# Antibody mutations against an HPr domain-containing protein

The target was an HPr domain-containing protein from Bacillota.

Target sequence: MRERKIKMTPAEVQNFVNEASKCDFDIDISYNHYIVDAKSILGVMGLDFRSILTLQYAGHNDEFERYVSRLAIA

Starting antibody Fv, numbered sequentially along each chain: VH: QVQLQESGAGLVKPSETLSLTCGVAGGSISGYHWSWIRQPPGKGLEWIGEIDDDGIKYYNPSLKSRVTISVDTSKSQFSLKLSSVTAADTAVYYCARAPYGRDSGLKMDYWGQGTLVTVSS VL: DIQMTQSPSILSASVGDRVTITCRASQSILNWLAWYQQKPGKAPTLVIYDANKLASGVPSRFSGTESGTEFTLTISSLQPDDFATYYCQQTYGSPFTFGQGTKLEIK

Modelled complex:
């Protein structure tokens, strides 16, 4: 299980969901108590983009990892 | 100022394993990705792969079956092994530091001097 | 793989000239594009990242722009130190491919 801390702007949501959707494994994105499917555009659009977001997933996809590394904090 | 230096054998026989080490001085090994790049003489640059600070490895698909990248944080070193080499693997091999994240962008900001590895009988 | 096509392959210019080097991606790569300078016998050095941001210590005569999948590196007034080979690299999708290079030569 891999965990990544990221920040995302509303303008980045569509590209993020597109890259997540290319993965053949589930990806969760959360803040506080809310957990959302990273492949759901409506779910991701409902997140608080001012907050630090947490990604969790158990698979590996090189393109997704590199895309997420761009959004990573620290 | 961070400095990177490649080391290893400069001559490797066909079918054997190319093995290089990159020493990292003047900075932390954690918080960065660490990359290997090669350049055949007179030709362009080819990204081989990298290792992130969680130990996750990213390999060029064209080399993935033959490449291993690892890190030794206690020695501030990371390494490259490329198995089953042929003359096509003759190149200058570079190691590089790759910052990441929102503020740094994705790039290779410091490179080693490079080391020529020749594959020959 | 994302292909990065540079043009021209060789560019001859004089000190003081304004020069441009172009790199085109085979698909969208956002602004995830870096430029490197390499002198003979030396390692590449970072010039531009994120398509248009200068790396630390790089003179302001260097600049980068993007339009769609086309990226340019511009040197506004060429200096003797700028004669080198230039490579672009996309960092959007693995493998993180380089362009084939542009050799900038003294005329």
């Amino acid at each position: 299980m891999r965990e990544r801390k990221i920040k995302m702007t509303p303008a980045e949501v569509q590209n993020f969901v597109n890259e997540a959707s290319k993965c053949d494994f589930d990806i969760d994105i959360s803040y506080n108590h809310y957990i959302v499917d990273a492949k759901s555009i409506l779910g991701v659009m409902g997140l608080d983009f001012r907050s630090i977001l947490t990604l969790q997933y158990a698979g590996h996809n090189d393109e997704f990892e590199r895309y997420v590394s761009r959004l990573a904090i620290a | 100022q961070v400095q990177l230096q490649e080391s290893g054998a400069g001559l490797v026989k066909p079918s054997e394993t190319l093995s290089l080490t990159c020493g990292v001085a003047g900075g932390s090994i954690s918080g960065y990705h660490w990359s290997w790049i090669r350049q055949p003489p007179g030709k362009g640059l080819e990204w081989i792969g990298e290792i992130d600070d969680d130990g996750i490895k990213y390999y060029n698909p064209s080399l993935k079956s033959r490449v291993t990248i690892s890190v030794d944080t206690s020695k501030s070193q990371f390494s490259l092994k490329l198995s089953s080499v042929t003359a096509a693997d003759t190149a200058v091999y570079y190691c590089a530091r790759a910052p990441y994240g929102r503020d740094s962008g994705l790039k290779m900001d410091y490179w080693g001097q490079g080391t020529l590895v020749t594959v020959s009988s | 793989d994302i292909q990065m096509t540079q043009s021209p392959s060789i560019l001859s210019a004089s000190v003081g000239d304004r020069v441009t080097i172009t790199c085109r991606a085979s698909q969208s790569i956002l602004n995830w594009l870096a430029w490197y300078q390499q002198k003979p016998g030396k390692a590449p050095t970072l010039v531009i990242y994120d398509a248009n941001k200068l790396a630390s210590g790089v003179p302001s005569r260097f600049s980068g722009t993007e339009s769609g999948t086309e990226f340019t590196l511009t040197i506004s007034s060429l200096q003797p130190d700028d004669f080198a080979t230039y490579y672009c690299q996309q960092t959007y999708g693995s493998p993180f491919t380089f362009g084939q290079g542009t050799k900038l030569e003294i005329k």

All structures and binding outcomes here were computed rather than measured, and they may be mistaken.

## Trial 1: heavy-chain glycine 101 to methionine

Mutating heavy-chain glycine 101 to methionine, in CDR-H3, decreased predicted affinity relative to the starting design. The glycine had formed a backbone-to-backbone hydrogen bond with target Ser69. The variant could not be placed reliably on the target, so the fate of that bond was unknown. The starting sequence remained the working design.

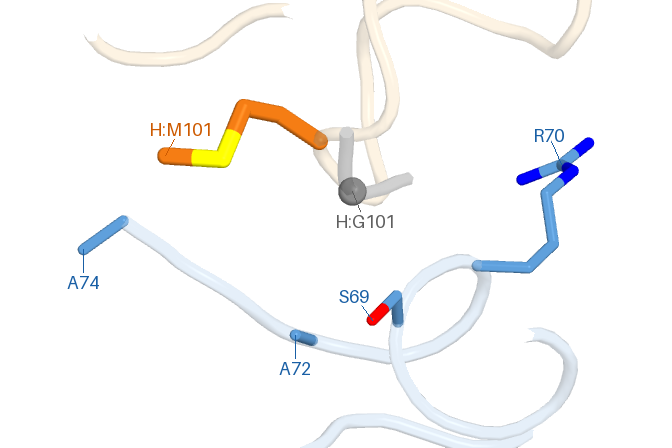
Heavy-chain glycine 101 to methionine, with the old residue in gray, the new one in orange, and target Ser69, Arg70, Ala72 and Ala74 in blue. Each close-up shows one of several predicted models, with close polar atoms joined by dashes; some don't hold up in repeat predictions, and the text doesn't count them.

## Trial 2: light-chain tryptophan 32 to aspartate

The CDR-L1 mutation of light-chain tryptophan 32 to aspartate ranked lower than the working design and was dropped. The indole ring had rested against target Tyr67 and Arg70. No dependable binding geometry emerged for the variant, but a small, charged aspartate probably could not replace that broad surface.

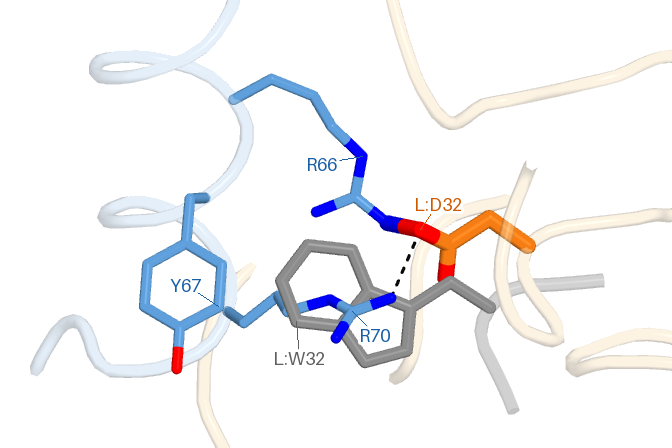
Light-chain tryptophan 32 to aspartate, beside target Arg66, Tyr67 and Arg70.

## Trial 3: light-chain threonine 91 to tryptophan

Changing light-chain threonine 91 to tryptophan, in CDR-L3, was expected to give a much weaker binder. Threonine had only grazed target Arg66. The variant's position on the target was uncertain, although one plausible reading is that the large ring had too little room. Threonine was retained.

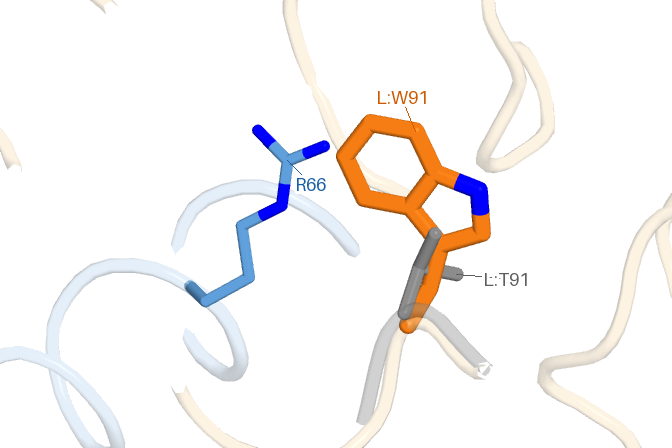
Light-chain threonine 91 to tryptophan near target Arg66, with the variant laid onto the earlier design's pose.

## Trial 4: heavy-chain tyrosine 100 to threonine

Predicted affinity increased with the mutation of heavy-chain tyrosine 100 to threonine in CDR-H3, and this variant became the working design. Tyrosine had lain against target Ser69 and Ala72, whereas threonine made no consistent contact.

Elsewhere, light-chain Ser28 gained a hydrogen bond to target Asn15, and light-chain Leu30 settled against target Glu12 and Asn15. The heavy chain lost the salt bridge from its Asp52 to target Arg2, the contact of its Tyr58 with target Glu65, and the backbone bond from its Gly101 to target Ser69. The local contacts did not explain the gain, but the smaller side chain may have let the antibody sit more favorably.

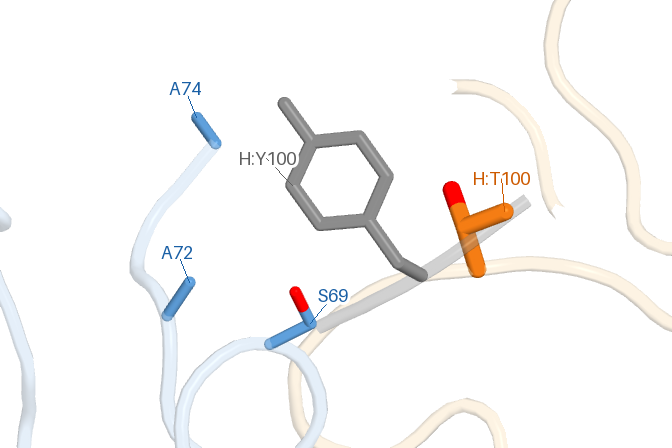
Heavy-chain tyrosine 100 to threonine, with target Ser69, Ala72 and Ala74.

## Trial 5: heavy-chain leucine 106 to glutamate

Also in CDR-H3, heavy-chain leucine 106 to glutamate ranked higher and was carried forward. Leucine had pressed against target Arg70. Glutamate preserved that contact and added a salt bridge to target Arg66, suggesting that an acid suited this basic stretch of helix better than a purely nonpolar side chain. Heavy-chain His33 also gained contact with target Arg66, and heavy-chain Arg102 gained a backbone hydrogen bond with target Arg70.

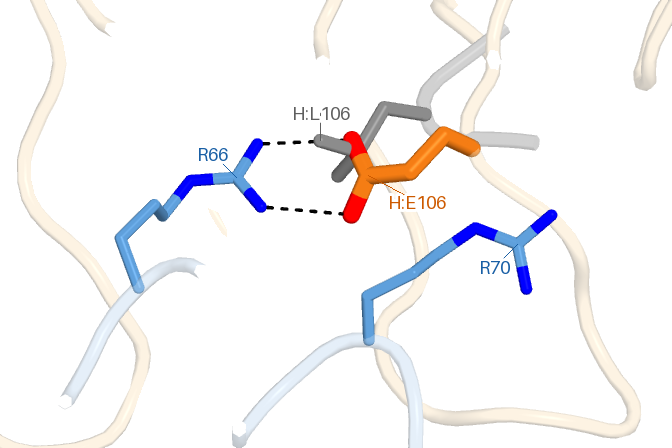
Heavy-chain leucine 106 to glutamate, with target Arg66 and Arg70.

## Trial 6: light-chain serine 94 to arginine

The variant carrying light-chain serine 94 to arginine, in CDR-L3, was expected to be a weaker binder and was set aside. Serine had just brushed target Glu63. Arginine formed a salt bridge with target Asp62 but brought its positive charge close to target Arg66, and the antibody shifted.

Heavy-chain Glu106 gained a salt bridge to target Arg70, and light-chain Leu30 reached target Glu19 and Tyr67. However, target Arg66 lost its contact with heavy-chain His33 and its salt bridge with heavy-chain Glu50, while heavy-chain Asp54 lost its bridge to target Arg2. Repulsion and these losses probably outweighed the new pairings.

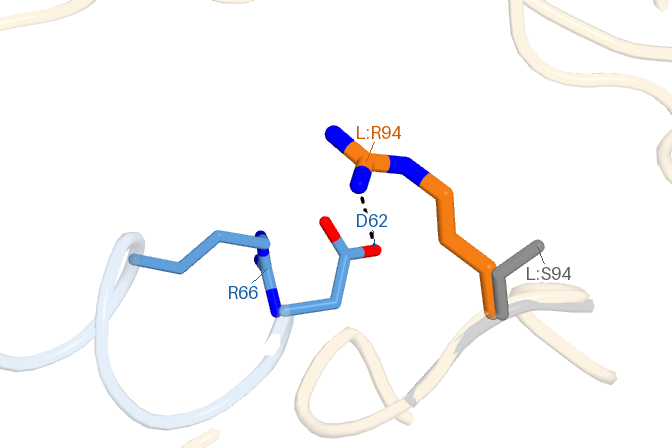
Light-chain serine 94 to arginine near target Asp62 and Arg66, with the old binder laid onto the new pose.

## Trial 7: light-chain tryptophan 32 to methionine

Mutating light-chain tryptophan 32 to methionine sharply decreased predicted affinity, so tryptophan stayed. In the working design, its ring contacted target Tyr67, Arg70 and Leu71. The variant gave no trustworthy model of the complex. Since methionine is nonpolar but slender and flexible, the result suggested that this site needed the ring's size and shape as well as its hydrophobicity.

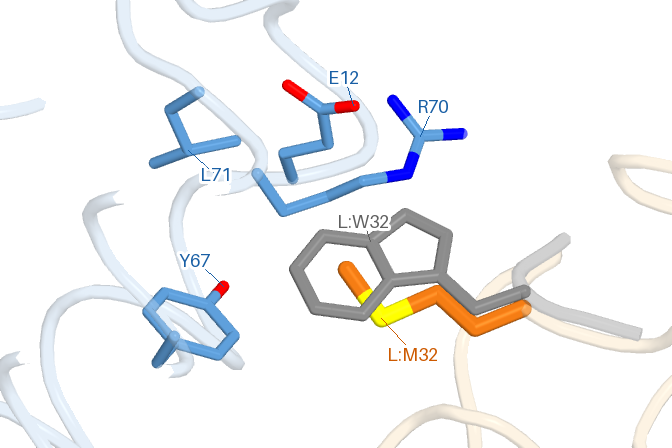
Light-chain tryptophan 32 to methionine, overlaid on the earlier design's pose with target Glu12, Tyr67, Arg70 and Leu71.

## Trial 8: light-chain leucine 30 to phenylalanine

Light-chain leucine 30 to phenylalanine, in CDR-L1, ranked far lower and was discarded. Leucine had fitted against Glu12 and Asn15 on a target helix. The new contacts could not be assigned with confidence, but a larger, rigid ring may have been hard to accommodate there.

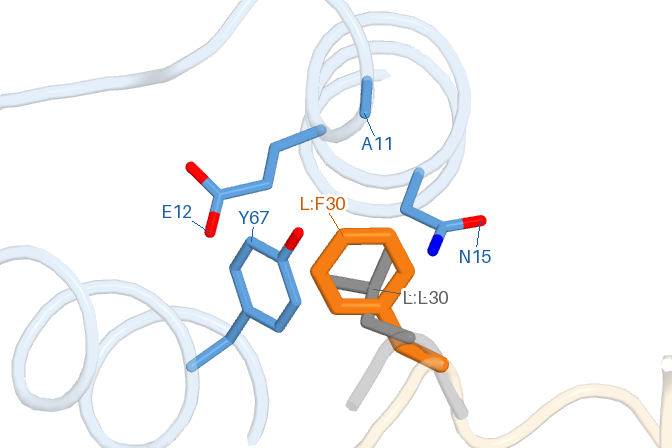
Light-chain leucine 30 to phenylalanine, beside target Ala11, Glu12, Asn15 and Tyr67.

## Trial 9: heavy-chain isoleucine 56 to arginine

A much weaker binder was expected from heavy-chain isoleucine 56 to arginine, in CDR-H2, and the working design stood. Isoleucine had made only glancing contact with target His60, Asp62 and Glu65. The nearby acids might have offered arginine a partner, yet no reliable arrangement was predicted, and the contacts left the large loss unexplained.

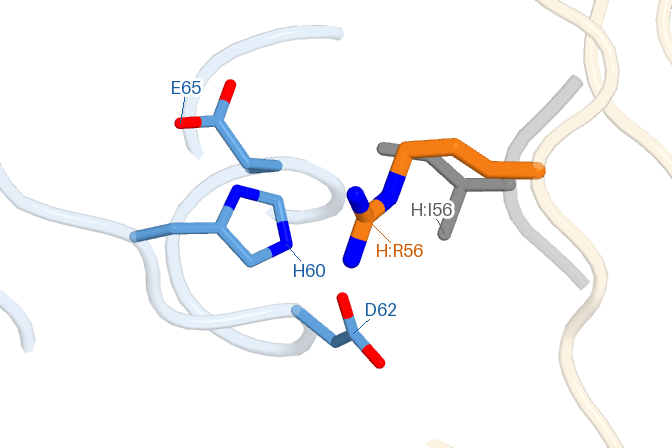
Heavy-chain isoleucine 56 to arginine, overlaid on the earlier design's pose with target His60, Asp62 and Glu65.

## Trial 10: light-chain serine 94 to isoleucine

Changing light-chain serine 94 to isoleucine greatly increased predicted affinity, and the mutation joined the working design. Where serine had scarcely reached target Glu63, isoleucine nestled against target Asp62 and Arg66.

Heavy-chain Glu50 gained packing with target Arg66, and heavy-chain Lys64, a framework residue, formed a salt bridge with target Asp62. Heavy-chain Tyr58 regained contact with target Glu65 while losing a hydrogen bond to the backbone of target Asp62. Isoleucine probably filled space that serine had left open, without the repulsive charge that arginine had brought.

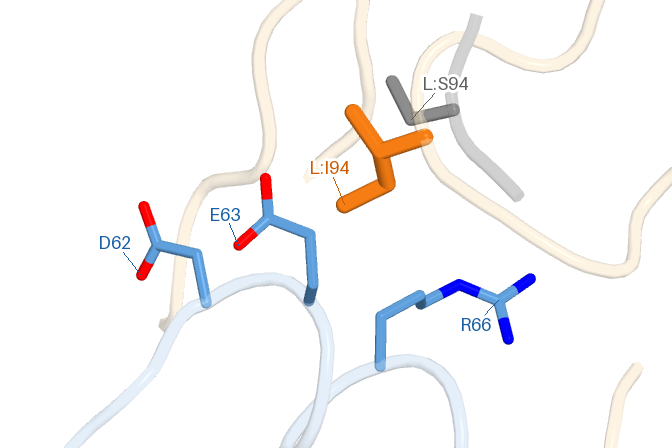
Light-chain serine 94 to isoleucine, with target Asp62, Glu63 and Arg66.

## Trial 11: light-chain tyrosine 92 to phenylalanine

In CDR-L3, light-chain tyrosine 92 to phenylalanine ranked far lower than the new working design and was not kept. Tyrosine had hydrogen-bonded to target Asn15 and Glu19 and lain against both, as well as target Tyr67. Phenylalanine retained only the packing with Asn15.

Light-chain Ser28 and Leu30 also lost their contacts with target Asn15, although heavy-chain Ile56 gained one with target Glu65. Because the two aromatic residues differ only by a hydroxyl, that group appeared to anchor this part of the interface.

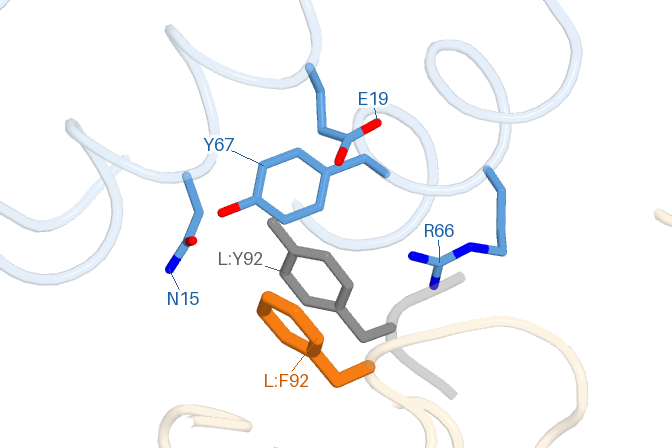
Light-chain tyrosine 92 to phenylalanine, among target Asn15, Glu19, Arg66 and Tyr67.

## Trial 12: light-chain tryptophan 32 to aspartate

When light-chain tryptophan 32 to aspartate was tried on the updated working design, predicted affinity decreased steeply, and tryptophan was again retained. Its packing against target Tyr67, Arg70 and Leu71 gave way to a salt bridge with Arg70, which heavy-chain Glu106 now bridged as well.

Meanwhile, heavy-chain Arg102 lost its backbone bonds with target Arg70 and Ala72, and heavy-chain Tyr58 lost its packing with target Asp62. Complementary charge apparently could not compensate for the ring and the contacts lost with it.

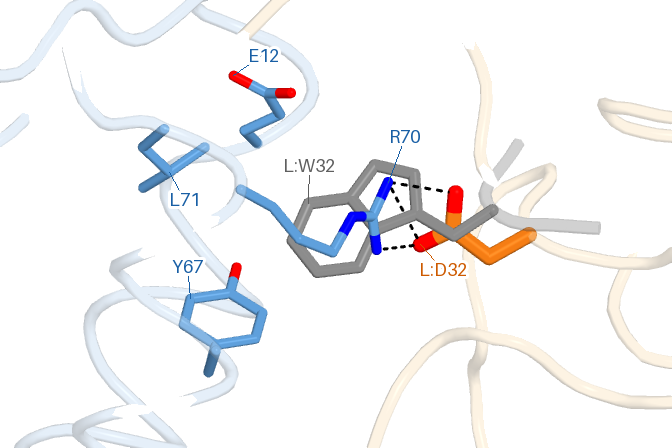
Light-chain tryptophan 32 to aspartate, with target Glu12, Tyr67, Arg70 and Leu71.

## Trial 13: heavy-chain arginine 102 to methionine

The CDR-H3 variant with heavy-chain arginine 102 to methionine was expected to be a weaker binder and was dropped. Arginine had formed a salt bridge with target Glu12, hydrogen-bonded to the backbone of target Lys7, and stretched along target Lys7, Leu71 and Ile73. Its own backbone had paired with that of target Arg70 and Ala72. Methionine merely rested against target Ala72 and Ile73, so the loss of the polar network was the likely cost.

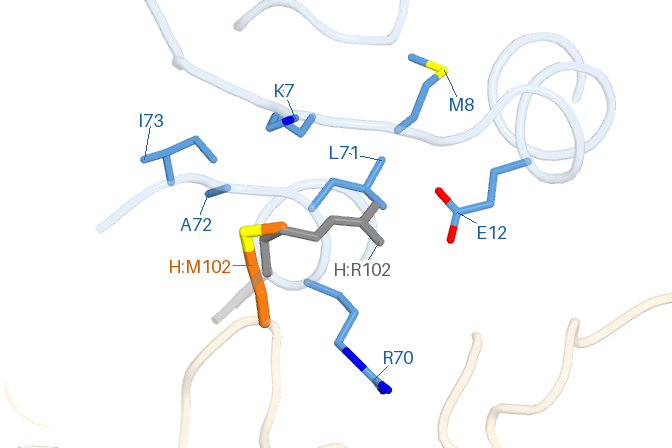
Heavy-chain arginine 102 to methionine, with target Lys7, Met8, Glu12 and Arg70 through Ile73.

## Trial 14: light-chain serine 28 to asparagine

Predicted affinity was essentially unchanged by light-chain serine 28 to asparagine, in CDR-L1. Serine had hydrogen-bonded to target Asn15, which the new side chain only skimmed. That bond probably contributed little, as often happens when water can substitute for a partner. The working design kept serine.

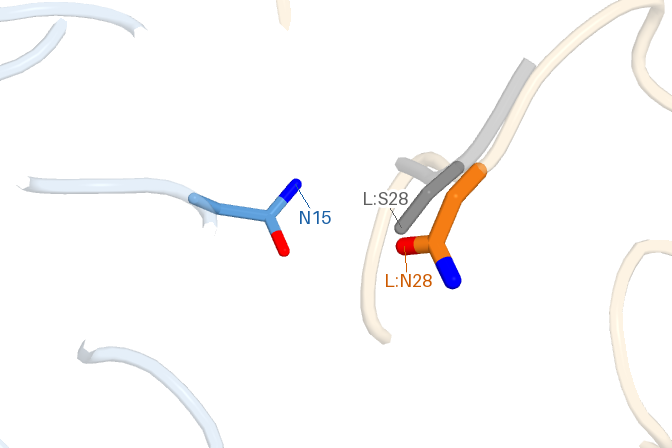
Light-chain serine 28 to asparagine, beside target Asn15.

## Trial 15: heavy-chain glycine 101 to histidine

Heavy-chain glycine 101 to histidine ranked about level with the working design and was not adopted. Glycine now made only faint contact with target Ser69, Arg70 and Ala72. Histidine reached target Ala74, and heavy-chain Thr100 met target Ser69, but packing was lost between heavy-chain Arg102 and target Ile73 and between heavy-chain Glu106 and target Arg70.

These changes may have cancelled out. Methionine had ranked lower here, but in an earlier design where glycine still made its backbone bond.

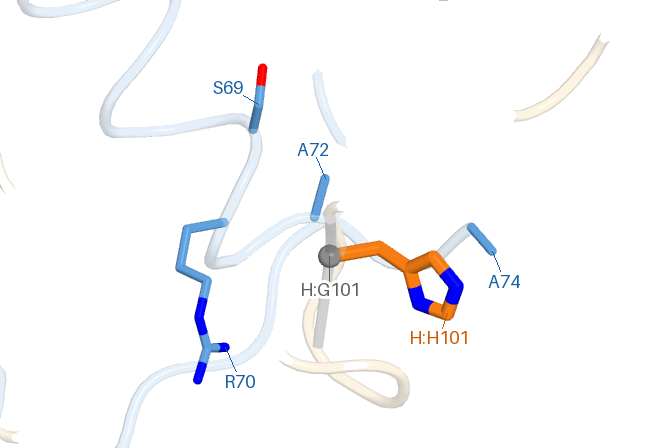
Heavy-chain glycine 101 to histidine, with target Ser69, Arg70, Ala72 and Ala74.

## Trial 16: heavy-chain tyrosine 58 to arginine

A large decrease in predicted affinity followed the mutation of heavy-chain tyrosine 58 to arginine, in CDR-H2, so tyrosine stayed. Its ring had lain across target Asp62, Glu65 and Arg66. The variant's placement was unresolved, but losing that ring and adding positive charge near target Arg66 could both have contributed.

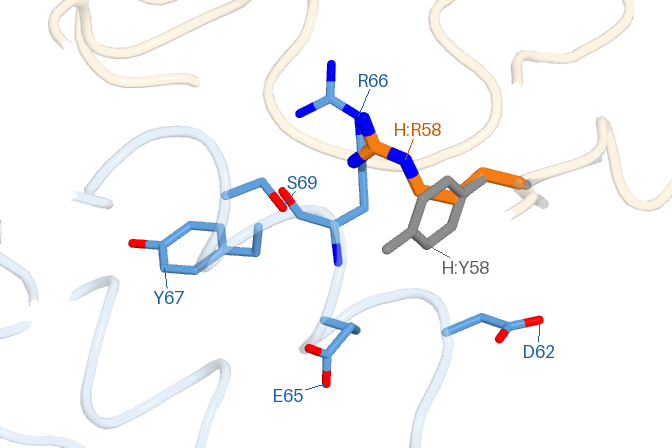
Heavy-chain tyrosine 58 to arginine, overlaid on the earlier design's pose with target Asp62, Glu65, Arg66, Tyr67 and Ser69.

## The final design

The best design combined heavy-chain tyrosine 100 to threonine, heavy-chain leucine 106 to glutamate and light-chain serine 94 to isoleucine. It ranked far higher than the start, and its interface was predicted with confidence.

Final sequence: VH: QVQLQESGAGLVKPSETLSLTCGVAGGSISGYHWSWIRQPPGKGLEWIGEIDDDGIKYYNPSLKSRVTISVDTSKSQFSLKLSSVTAADTAVYYCARAPTGRDSGEKMDYWGQGTLVTVSS VL: DIQMTQSPSILSASVGDRVTITCRASQSILNWLAWYQQKPGKAPTLVIYDANKLASGVPSRFSGTESGTEFTLTISSLQPDDFATYYCQQTYGIPFTFGQGTKLEIK

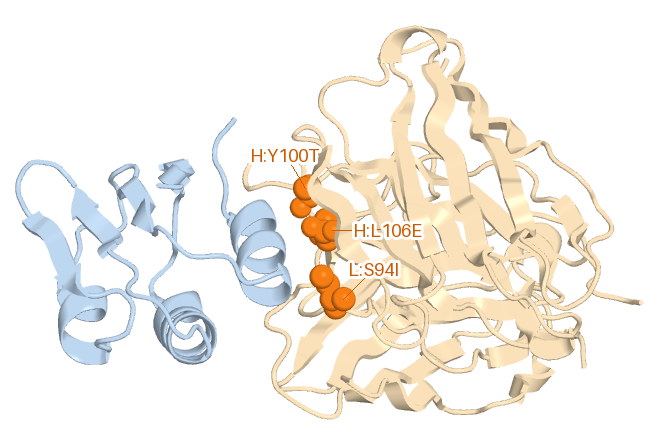
The whole final complex, with the target in pale blue, the binder in pale orange and the side chains that differ from the start as orange spheres.

## What this target wants from a binder

The predictions favored surrounding target Arg66 and Arg70 with both acids and close packing. Heavy-chain Glu50 and Glu106 paired with target Arg66, which also contacted heavy-chain His33 and Tyr58 and light-chain Ile94 and Phe96. Target Arg70 paired with light-chain Asp50 and lay against light-chain Trp32. Among the residues compared, the preferences were large aromatics at light-chain 32 and heavy-chain 58, an acid at heavy-chain 106, a branched nonpolar side chain at light-chain 94, and the smaller threonine at heavy-chain 100.

Along the target helix bearing Glu12, Asn15 and Glu19, the predictions favored specific polar partners: arginine at heavy-chain 102 and the tyrosine hydroxyl at light-chain 92. Light-chain 28 tolerated asparagine and, across the site, heavy-chain 101 tolerated histidine.

They disfavored bulky rings at light-chain 30 and 91, methionine at heavy-chain 101 in the starting design, and trading light-chain Trp32 for either a salt bridge or a flexible nonpolar chain. They also disfavored arginine at light-chain 94 and heavy-chain 56 and 58, even though acidic target residues lay nearby.